# Reshaping an antibody's interface with a cyanobacterial response regulator

The starting design is an antibody Fv, a pair of heavy and light variable domains, modeled against a response regulator from Cyanophyceae, possibly just one domain of that protein.

Target: MSQQVLLVEDDPNLCYILSLLLQQENTEFVAVTSARNAISHCQISRPDLIILDLELAGDEGFALLEWLDQHPPAKPIPVLIYTACDVEYQERLRLESHFTQVFTKGRISPMEFQERVHQLLAQAS

Starting design: VH: QVQLVQSGAEVKKPGASVKVSCKASGFTFTYYPMHWVRQAPGQRLEWMGWINLFTGKEIYDAKFQGRVTITRDTSASTAYMELSSLRSEDTAVYYCARQKNLSLSFDVWGQGTLVTVSS VL: DIVMTQSPDSLAVSLGERATINCKSSQSLFFKKLNKYYLAWYQQKPGQPPKLLIYWASTRASGVPDRFSGSGSGTDFTLTISSLQAEDVAVYYCKQAYKGLTFGGGTKVEIK

Co-folded model of the target and the binder:
């Protein structure tokens, strides 16, 4: 049974690197470059995990989070927010729950990030 | 039914500590952040802190930093708030509350725990 | 810290009449990235925990009667009870969650 990771990131080099880092048997990667395309994808196919860069053009990252909040699936979809900037405690209050976690690019090692992704995918099965 | 049930009233002396429990039922405990809020007699509500019930990460209001510790036991579906170095002005009803969504609104509240601090 | 100021402190209204409660914040509660105001209203009856009425300034929580409505923008917010009922006698609190979480001082609503 294949698990699906939806990657929402407009940097194609980072998309490629993440797909290689996170490559796992029975895991399918779908990459989109905008919140609109991420929402369209979620309406057609339910991912088991979303990796979201909040720093998409035009504040689109928050649009996806708002959409998920307004349209909660019966089984919640984990969201890993992978962002370039350190997150103040108020942003953690806004963003973090069991199903939404924030990581700062360059502060989390690739191996730690990989471990967290695999942990969340294992919980989803 | 969705509910939060808190431990019973406590009477403490100044300088002591108190630990209030909050047991969840009717929903998946770790899916929602938990907040602690207190209300002194005749006073407004006062936010104390927050916990991510899955990871155990906490954030405290500056007024309580250093005196409050929020924890949880996921196997018991129970959150805890401990307040140390109690003073008479800590006399209040203490509530646990479930966070509904991104709005940081609280849709499920415990019944409250009266903590009285007196000599 | 964001200061939340409610007015009036108490309000007496005849059954079936409109009750209006005001809440003012010391700074804007607007979060541009979500296009939302971090403002909620709670009802508290004696000996009970608060009950959520309104969040996002104007969104009615599940099970809350249509006579309750929230409005406002920026720093000025209003809770309106269009036709006061006996069971609406309570203290009403606004709360901001834009920066930290701060409650207003409350407005006691009574029947005239």
């Amino acid at each position: 049974m294949s698990q699906q990771v939806l990657l929402v990131e407009d940097d194609p080099n980072l998309c490629y690197i993440l797909s290689l880092l996170l490559q796992q048997e029975n895991t399918e990667f779908v990459a989109v470059t905008s919140a609109r395309n991420a929402i369209s994808h979620c309406q057609i196919s339910r991912p088991d995990l979303i990796i979201l860069d909040l720093e998409l053009a035009g504040d689109e990252g928050f649009a996806l989070l708002e959409w998920l909040d307004q349209h909660p699936p019966a089984k919640p979809i984990p969201v890993l927010i992978y962002t370039a900037c350190d997150v103040e405690y108020q942003e953690r209050l806004r963003l973090e729950s069991h199903f939404t976690q924030v990581f700062t690019k360059g502060r989390i090692s690739p191996m730690e990030f990989q471990e967290r992704v695999h942990q969340l995918l294992a919980q989803a099965s | 039914q969705v509910q939060l049930v808190q431990s019973g009233a406590e009477v403490k002396k100044p300088g002591a500590s108190v630990k209030v429990s909050c047991k969840a039922s009717g929903f998946t405990f770790t899916y929602y952040p938990m907040h602690w809020v207190r209300q002194a007699p005749g006073q407004r509500l006062e936010w104390m802190g927050w916990i991510n019930l899955f990871t155990g990460k906490e954030i405290y209001d500056a007024k309580f930093q250093g005196r409050v510790t929020i924890t949880r036991d996921t196997s018991a579906s129970t959150a805890y708030m401990e307040l140390s170095s109690l003073r008479s002005e800590d006399t209040a009803v203490y509530y646990c509350a479930r966070q509904k969504n991104l709005s940081l609104s609280f849709d499920v509240w415990g019944q409250g725990t009266l903590v009285t601090v007196s000599s | 810290d964001i200061v939340m100021t409610q007015s009036p402190d108490s309000l007496a209204v005849s059954l079936g009449e409109r009750a209006t409660i005001n809440c003012k914040s010391s700074q804007s509660l607007f979060f541009k990235k979500l296009n939302k105001y971090y403002l909620a209203w709670y009802q508290q009856k004696p000996g009970q925990p608060p009950k959520l009425l309104i969040y996002w300034a104007s969104t009615r929580a599940s099970g809350v009667p249509d006579r309750f409505s929230g409005s406002g923008s920026g720093t000025d917010f209003t809770l309106t009870i269009s036709s006061l009922q006996a069971e609406d006698v309570a203290v009403y609190y606004c709360k901001q969650a834009y920066k930290g979480l701060t409650f207003g001082g409350g407005t006691k609503v009574e029947i005239k």

Numbering runs sequentially along each chain and follows no antibody scheme. The structures are computed, and each change's effect is inferred from the predicted interface, with nothing measured.

The Fv sits over a target helix running through Gln90 to His98. Heavy Trp47, Trp50, Ile59 and Leu104 gather around target Leu93, while light Phe31, Tyr38 and Tyr98 meet target Arg94. On another helix, target Phe62 lies against light CDR-L1, and target Asp69 against heavy CDR-H3. Salt bridges join heavy Lys57 to target Glu96 and light Lys36 to target Glu66.

Each round alters the baseline, meaning the best design so far.

## Round 1: Heavy Q99W

Heavy Q99W is predicted to lower affinity sharply. Heavy Gln99, in CDR-H3, only grazes target Leu93, and with tryptophan there the complex has no reliable pose. The bulky indole may not fit, but there are no trustworthy contacts to confirm that.

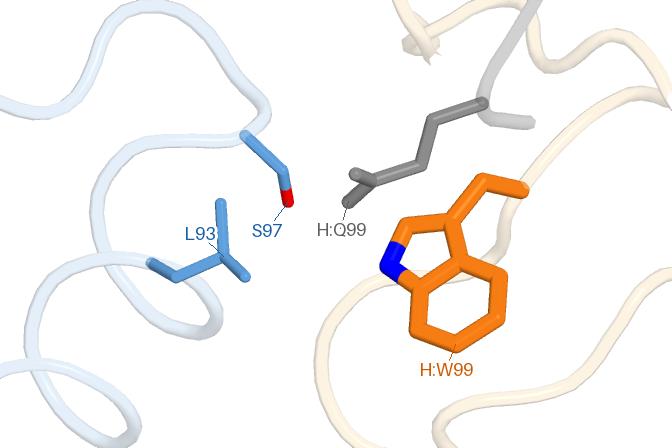
Heavy Q99W near target Leu93 and Ser97, with the old side chain gray, the new one orange and target residues blue. These views use one predicted model apiece and draw its polar contacts as dashes; some don't hold up in repeat predictions, and the text doesn't count them.

## Round 2: Light L34E

When light L34E is modeled, the complex is destabilized. Light Leu34, in CDR-L1, packs against target Phe62 and Glu66, whereas glutamate keeps only Phe62. Placing a carboxylate beside another acid probably causes repulsion.

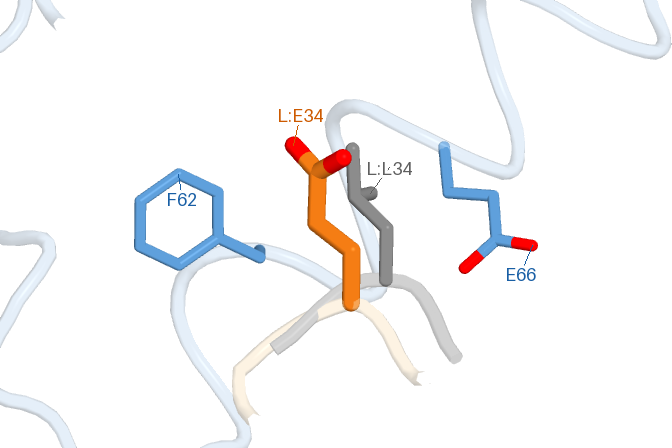
Light L34E with target Phe62 and Glu66.

## Round 3: Light F31L

The light F31L change leaves predicted affinity about the same. In CDR-L1, phenylalanine touches target Phe62 and Arg94, and leucine retains only Arg94. A new salt bridge from light Lys33 to target Glu91 may help offset the lost packing. The baseline keeps phenylalanine.

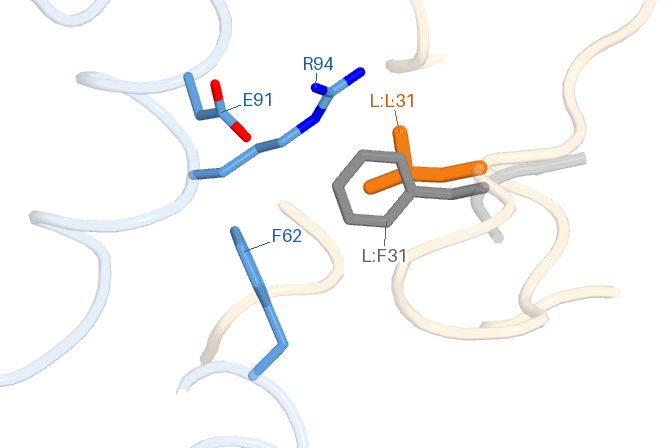
Light F31L among target Phe62, Glu91 and Arg94.

## Round 4: Heavy N101G

Here's what heavy N101G does to this binder: it raises predicted affinity. Asparagine at this CDR-H3 position packs against target Asp69, which glycine hardly reaches. However, heavy Gln99 gains a hydrogen bond to the backbone of target Leu93, and heavy Leu102 picks up target Glu66. Glycine's flexibility may let its neighbors settle more favorably. N101G enters the baseline.

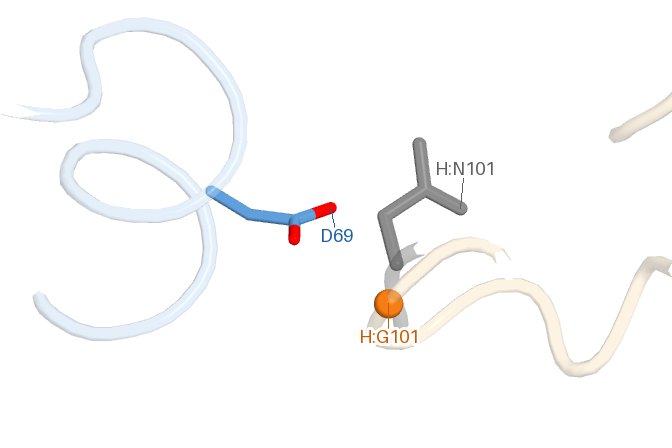
Heavy N101G beside target Asp69.

## Round 5: Heavy Y31M, N52Y and Q99Y

When heavy Y31M, N52Y and Q99Y are modeled together, the complex is severely destabilized. In the baseline, heavy Tyr31 of CDR-H1 rests on target Pro76 and Phe99, heavy Asn52 of CDR-H2 skims target Glu96 and His98, and heavy Gln99 bonds to the target backbone. The variant finds no dependable pose, so contacts cannot tell us which change is responsible.

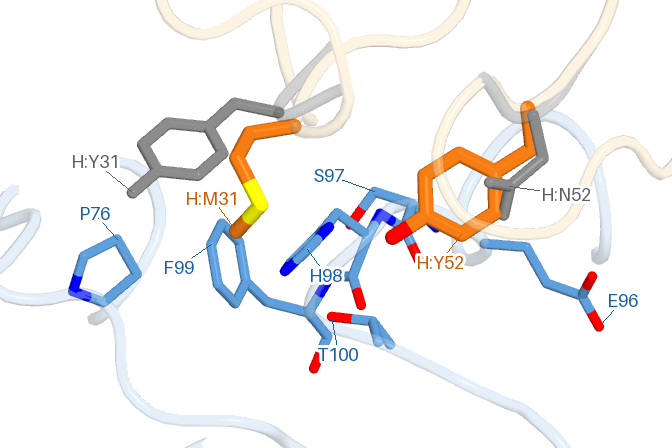
Heavy Y31M and N52Y, with the variant laid onto the earlier design's pose, near target Pro76 and Glu96 through Thr100.

## Round 6: Heavy L104Y

The heavy L104Y change badly compromises predicted affinity. Leucine in CDR-H3 packs on target Leu93, while tyrosine bonds to that residue's backbone and leans on target Arg94. Meanwhile, the hydrogen bonds from heavy Gln99 to target Leu93 and from light Tyr38 to target Arg94 disappear. The larger, more polar side chain seems to disrupt more than it adds.

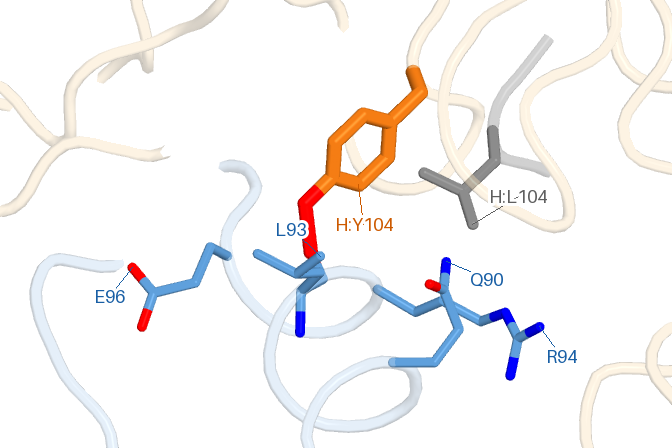
Heavy L104Y among target Gln90, Leu93, Arg94 and Glu96.

## Round 7: Heavy W50F, F54Y and I59R

Together, heavy W50F, F54Y and I59R lower predicted affinity. All lie in CDR-H2. Heavy Phe50 preserves tryptophan's contacts with target Leu93 and Glu96. Heavy Tyr54 turns a glancing contact into packing on target Phe99, Leu120 and Gln123, also hydrogen-bonding to the last. Heavy Arg59 gives up isoleucine's contact with target Leu93 and approaches target Arg92. That pairing of positive charges is a plausible cost, though it is not tested alone.

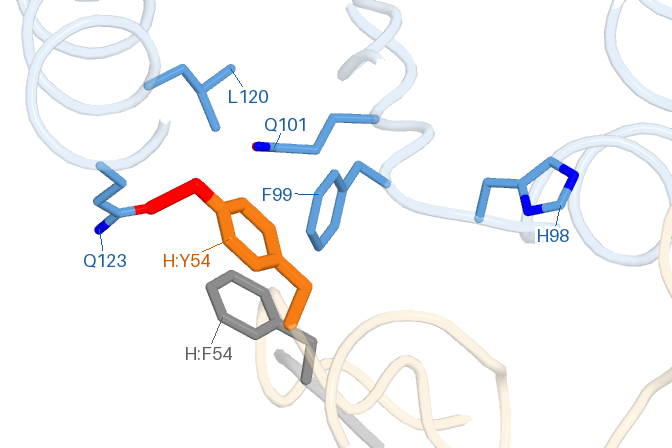
Heavy F54Y with target His98, Phe99, Gln101, Leu120 and Gln123.

## Round 8: Light Y98P

When light Y98P is modeled, the complex loses stability. Light Tyr98, in CDR-L3, makes a backbone hydrogen bond to target Arg94. Proline packs on target Gln90 and Arg94 but lacks that bond, and the salt bridge from light Lys36 to target Glu66 also goes. Proline's constrained backbone may distort this loop.

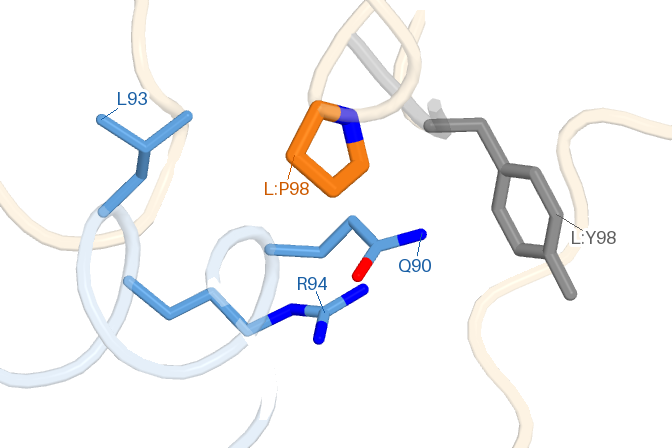
Light Y98P, with the old binder laid onto the new pose, near target Gln90, Leu93 and Arg94.

## Round 9: Heavy T30R and N52R, light G100F

The combination of heavy T30R, heavy N52R and light G100F greatly weakens predicted binding. Heavy position 30, in CDR-H1, trades a faint contact with target His98 for one with Gln123. Heavy Arg52 forms a salt bridge with target Glu96, but heavy Trp50 loses its packing there. In CDR-L3, light Phe100 forfeits glycine's backbone hydrogen bond to target Gln90. Either loss could matter, and a new salt bridge does not guarantee a gain.

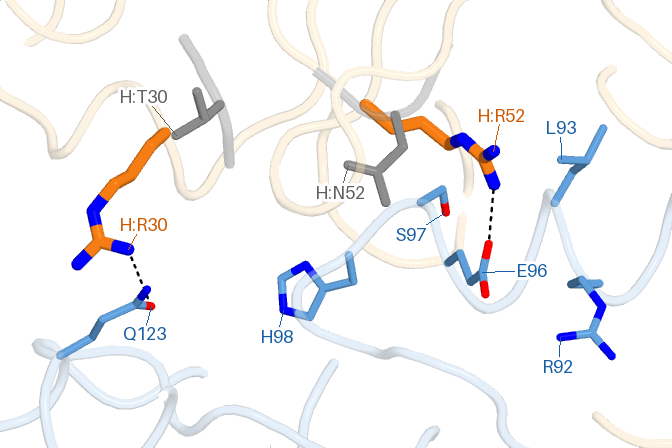
Heavy N52R and T30R near target Arg92, Leu93, Glu96, Ser97, His98 and Gln123.

## Round 10: Light L34E

Light L34E, now on the baseline carrying heavy N101G, again lowers predicted affinity. As before, glutamate stays against target Phe62 and loses leucine's contact with target Glu66. The repeat supports the inference that this acidic neighborhood disfavors another negative charge.

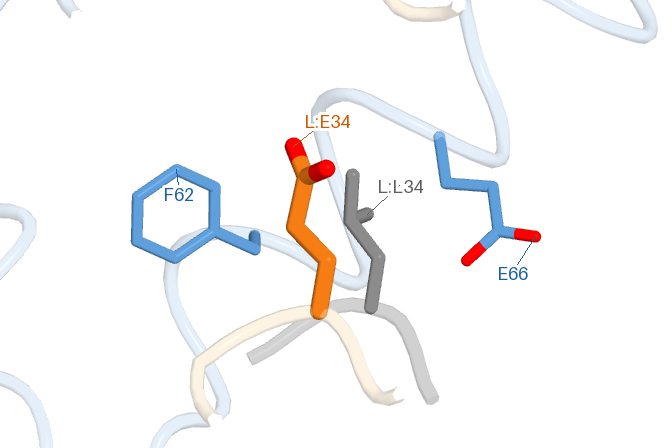
Light L34E beside target Phe62 and Glu66.

## Round 11: Heavy P33H

When heavy P33H is modeled, the complex is strongly destabilized. Proline in CDR-H1 rests on target Ser97. Histidine keeps that contact and adds packing and a hydrogen bond at target Glu96, reaching its backbone. Yet the hydrogen bonds from heavy Gln99 and light Tyr38 vanish, suggesting that the larger ring unsettles the fit along the helix.

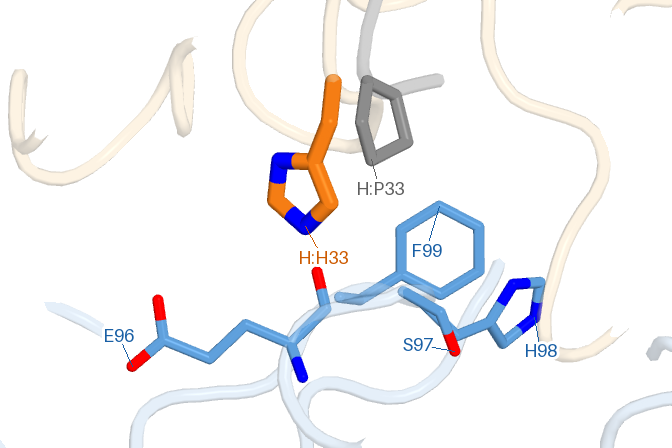
Heavy P33H against target Glu96, Ser97, His98 and Phe99.

## Round 12: Heavy F54W

The heavy F54W change has little effect on predicted affinity. In the baseline, this CDR-H2 phenylalanine just brushes target His98 and Gln123, while tryptophan packs on His98. The position appears to have room for a larger ring without benefiting from it, and phenylalanine stays.

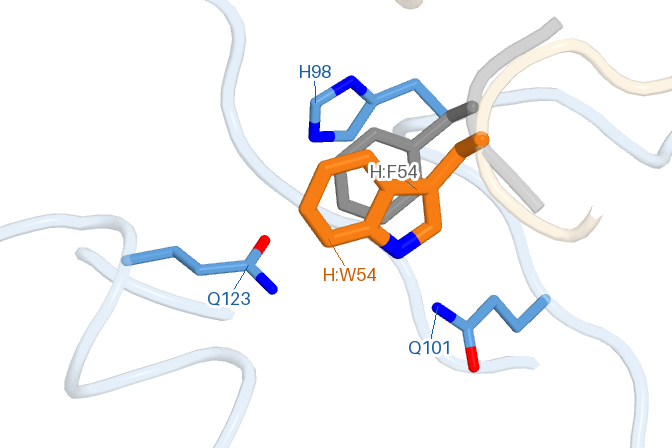
Heavy F54W near target His98, Gln101 and Gln123.

## Round 13: Heavy Q99Y

On its own, heavy Q99Y lowers predicted affinity. Tyrosine keeps glutamine's hydrogen bond to the backbone of target Leu93 and adds packing on target Ser97. However, heavy Ile59 loses target Leu93, and light Tyr38 loses its bond to target Arg94. Taken with Q99W, this suggests that aromatic bulk is unwelcome here. The drop is smaller than in round 5, so the other changes there probably contributed.

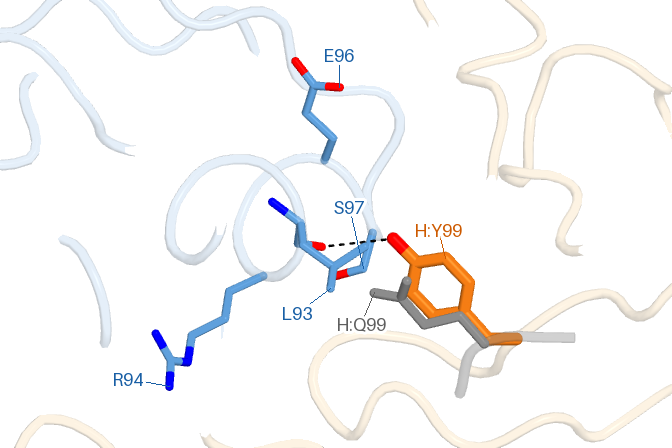
Heavy Q99Y with target Leu93, Arg94, Glu96 and Ser97.

## Round 14: Light F31G

When light F31G is modeled, the complex becomes less stable. Phenylalanine's packing on target Phe62 and Arg94 is lost, and glycine makes no lasting contact. Since leucine was tolerated, this position seems to need a substantial hydrophobic side chain, though not necessarily a ring.

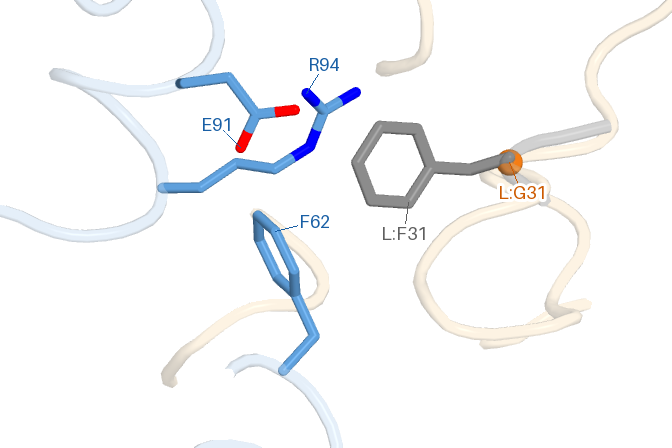
Light F31G near target Phe62, Glu91 and Arg94.

## Round 15: Heavy T30K and P33A, light A61E

The combination of heavy T30K, heavy P33A and light A61E boosts predicted affinity. Where threonine grazed target His98, heavy Lys30 hydrogen-bonds to the backbone of target Gln123. Heavy Ala33 keeps proline's contact with target Ser97. Light position 61, in CDR-L2, has no stable target contact before or after.

The pose also shifts. Heavy Tyr31 gains target Lys75 and heavy Phe54 gains target Pro78, while heavy Trp50 moves from target Leu93 toward Ser97. The close approach of heavy Lys57 to target Arg92 drops out in this comparison. The new seating may explain the gain, but no single change can be credited. All three join the baseline.

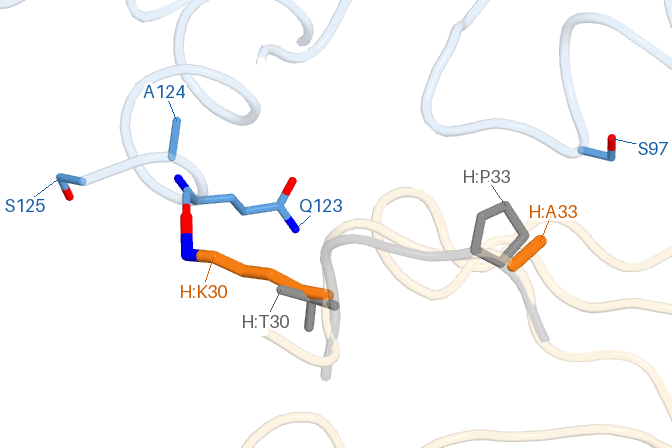
Heavy T30K and P33A, with the old binder laid onto the new pose, near target Ser97, Gln123, Ala124 and Ser125.

## Round 16: Light Y98W

Here's what light Y98W does to this binder: it raises predicted affinity. In the shifted pose, tyrosine both packs on target Arg94 and bonds to it through the backbone, and tryptophan does the same. Heavy Tyr32 gains target Pro76, while light Tyr38 loses its hydrogen bond to target Arg94. These contacts do not clearly explain the gain, though a broader ring may cover the arginine better while keeping the bond that proline lost. Y98W is carried forward.

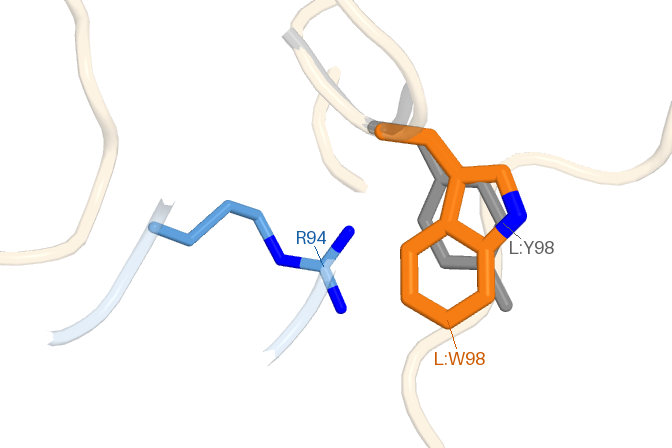
Light Y98W against target Arg94.

## Round 17: Heavy S103F

When heavy S103F is modeled, the complex is destabilized. This CDR-H3 serine has no persistent target contact, and phenylalanine only skims target Asp69. Elsewhere, heavy Tyr31 and Phe54 lose target Pro78, and heavy Asn52 loses a hydrogen bond to the backbone of target Phe99. The added bulk may disturb the seating while offering little packing itself.

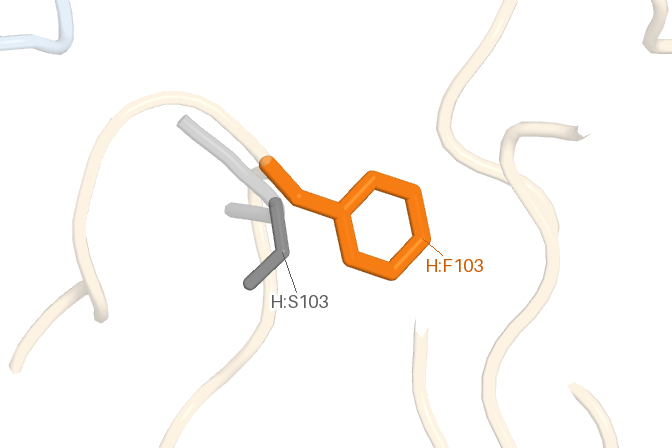
Close-up of heavy S103F, with no target residue near enough to be drawn.

## The resulting design

The best design comes from round 16 and carries heavy T30K, P33A and N101G with light A61E and Y98W. Its interface is confidently modeled, and it is predicted to bind far better than the starting design.

Final design: VH: QVQLVQSGAEVKKPGASVKVSCKASGFTFKYYAMHWVRQAPGQRLEWMGWINLFTGKEIYDAKFQGRVTITRDTSASTAYMELSSLRSEDTAVYYCARQKGLSLSFDVWGQGTLVTVSS VL: DIVMTQSPDSLAVSLGERATINCKSSQSLFFKKLNKYYLAWYQQKPGQPPKLLIYWASTRESGVPDRFSGSGSGTDFTLTISSLQAEDVAVYYCKQAWKGLTFGGGTKVEIK

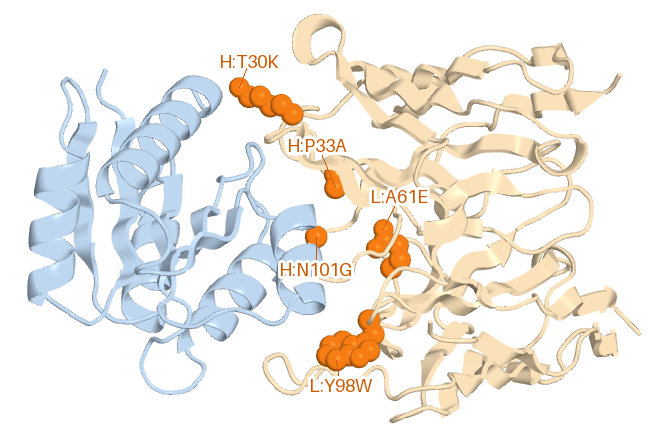
The whole final complex, with the target pale blue, the binder pale orange and side chains that differ from the start as orange spheres.

## What this target wants

The predictions favor aromatic and hydrophobic cover along the target's central helix. Light Trp98, light Tyr38 and heavy Leu104 surround target Arg94, heavy Trp50 covers target Glu96 and Ser97, and heavy Ile59 meets target Leu93. Light positions 31 and 34 favor hydrophobic side chains against target Phe62, and heavy Leu102 spans target Leu65, Asp69, His98 and Phe99. Rings at heavy 31 and 54 extend the interface toward target Pro76, Pro78 and the helix bearing Leu120 and Gln123.

Polar contacts complete the modeled fit. Heavy Lys57, light Lys36 and light Lys33 pair with target Glu96, Glu66 and Glu91, respectively. Heavy Lys30 and Asn52 bond to the target backbone, while the backbone at light 98 and 100 holds target Arg94 and Gln90.

The predictions also favor glycine at heavy 101 and a compact residue at heavy 33. They argue against rings at heavy 99, 103 and 104, histidine at heavy 33, glutamate at light 34, glycine at light 31 and proline at light 98. An added contact is best judged by what happens to the contacts around it.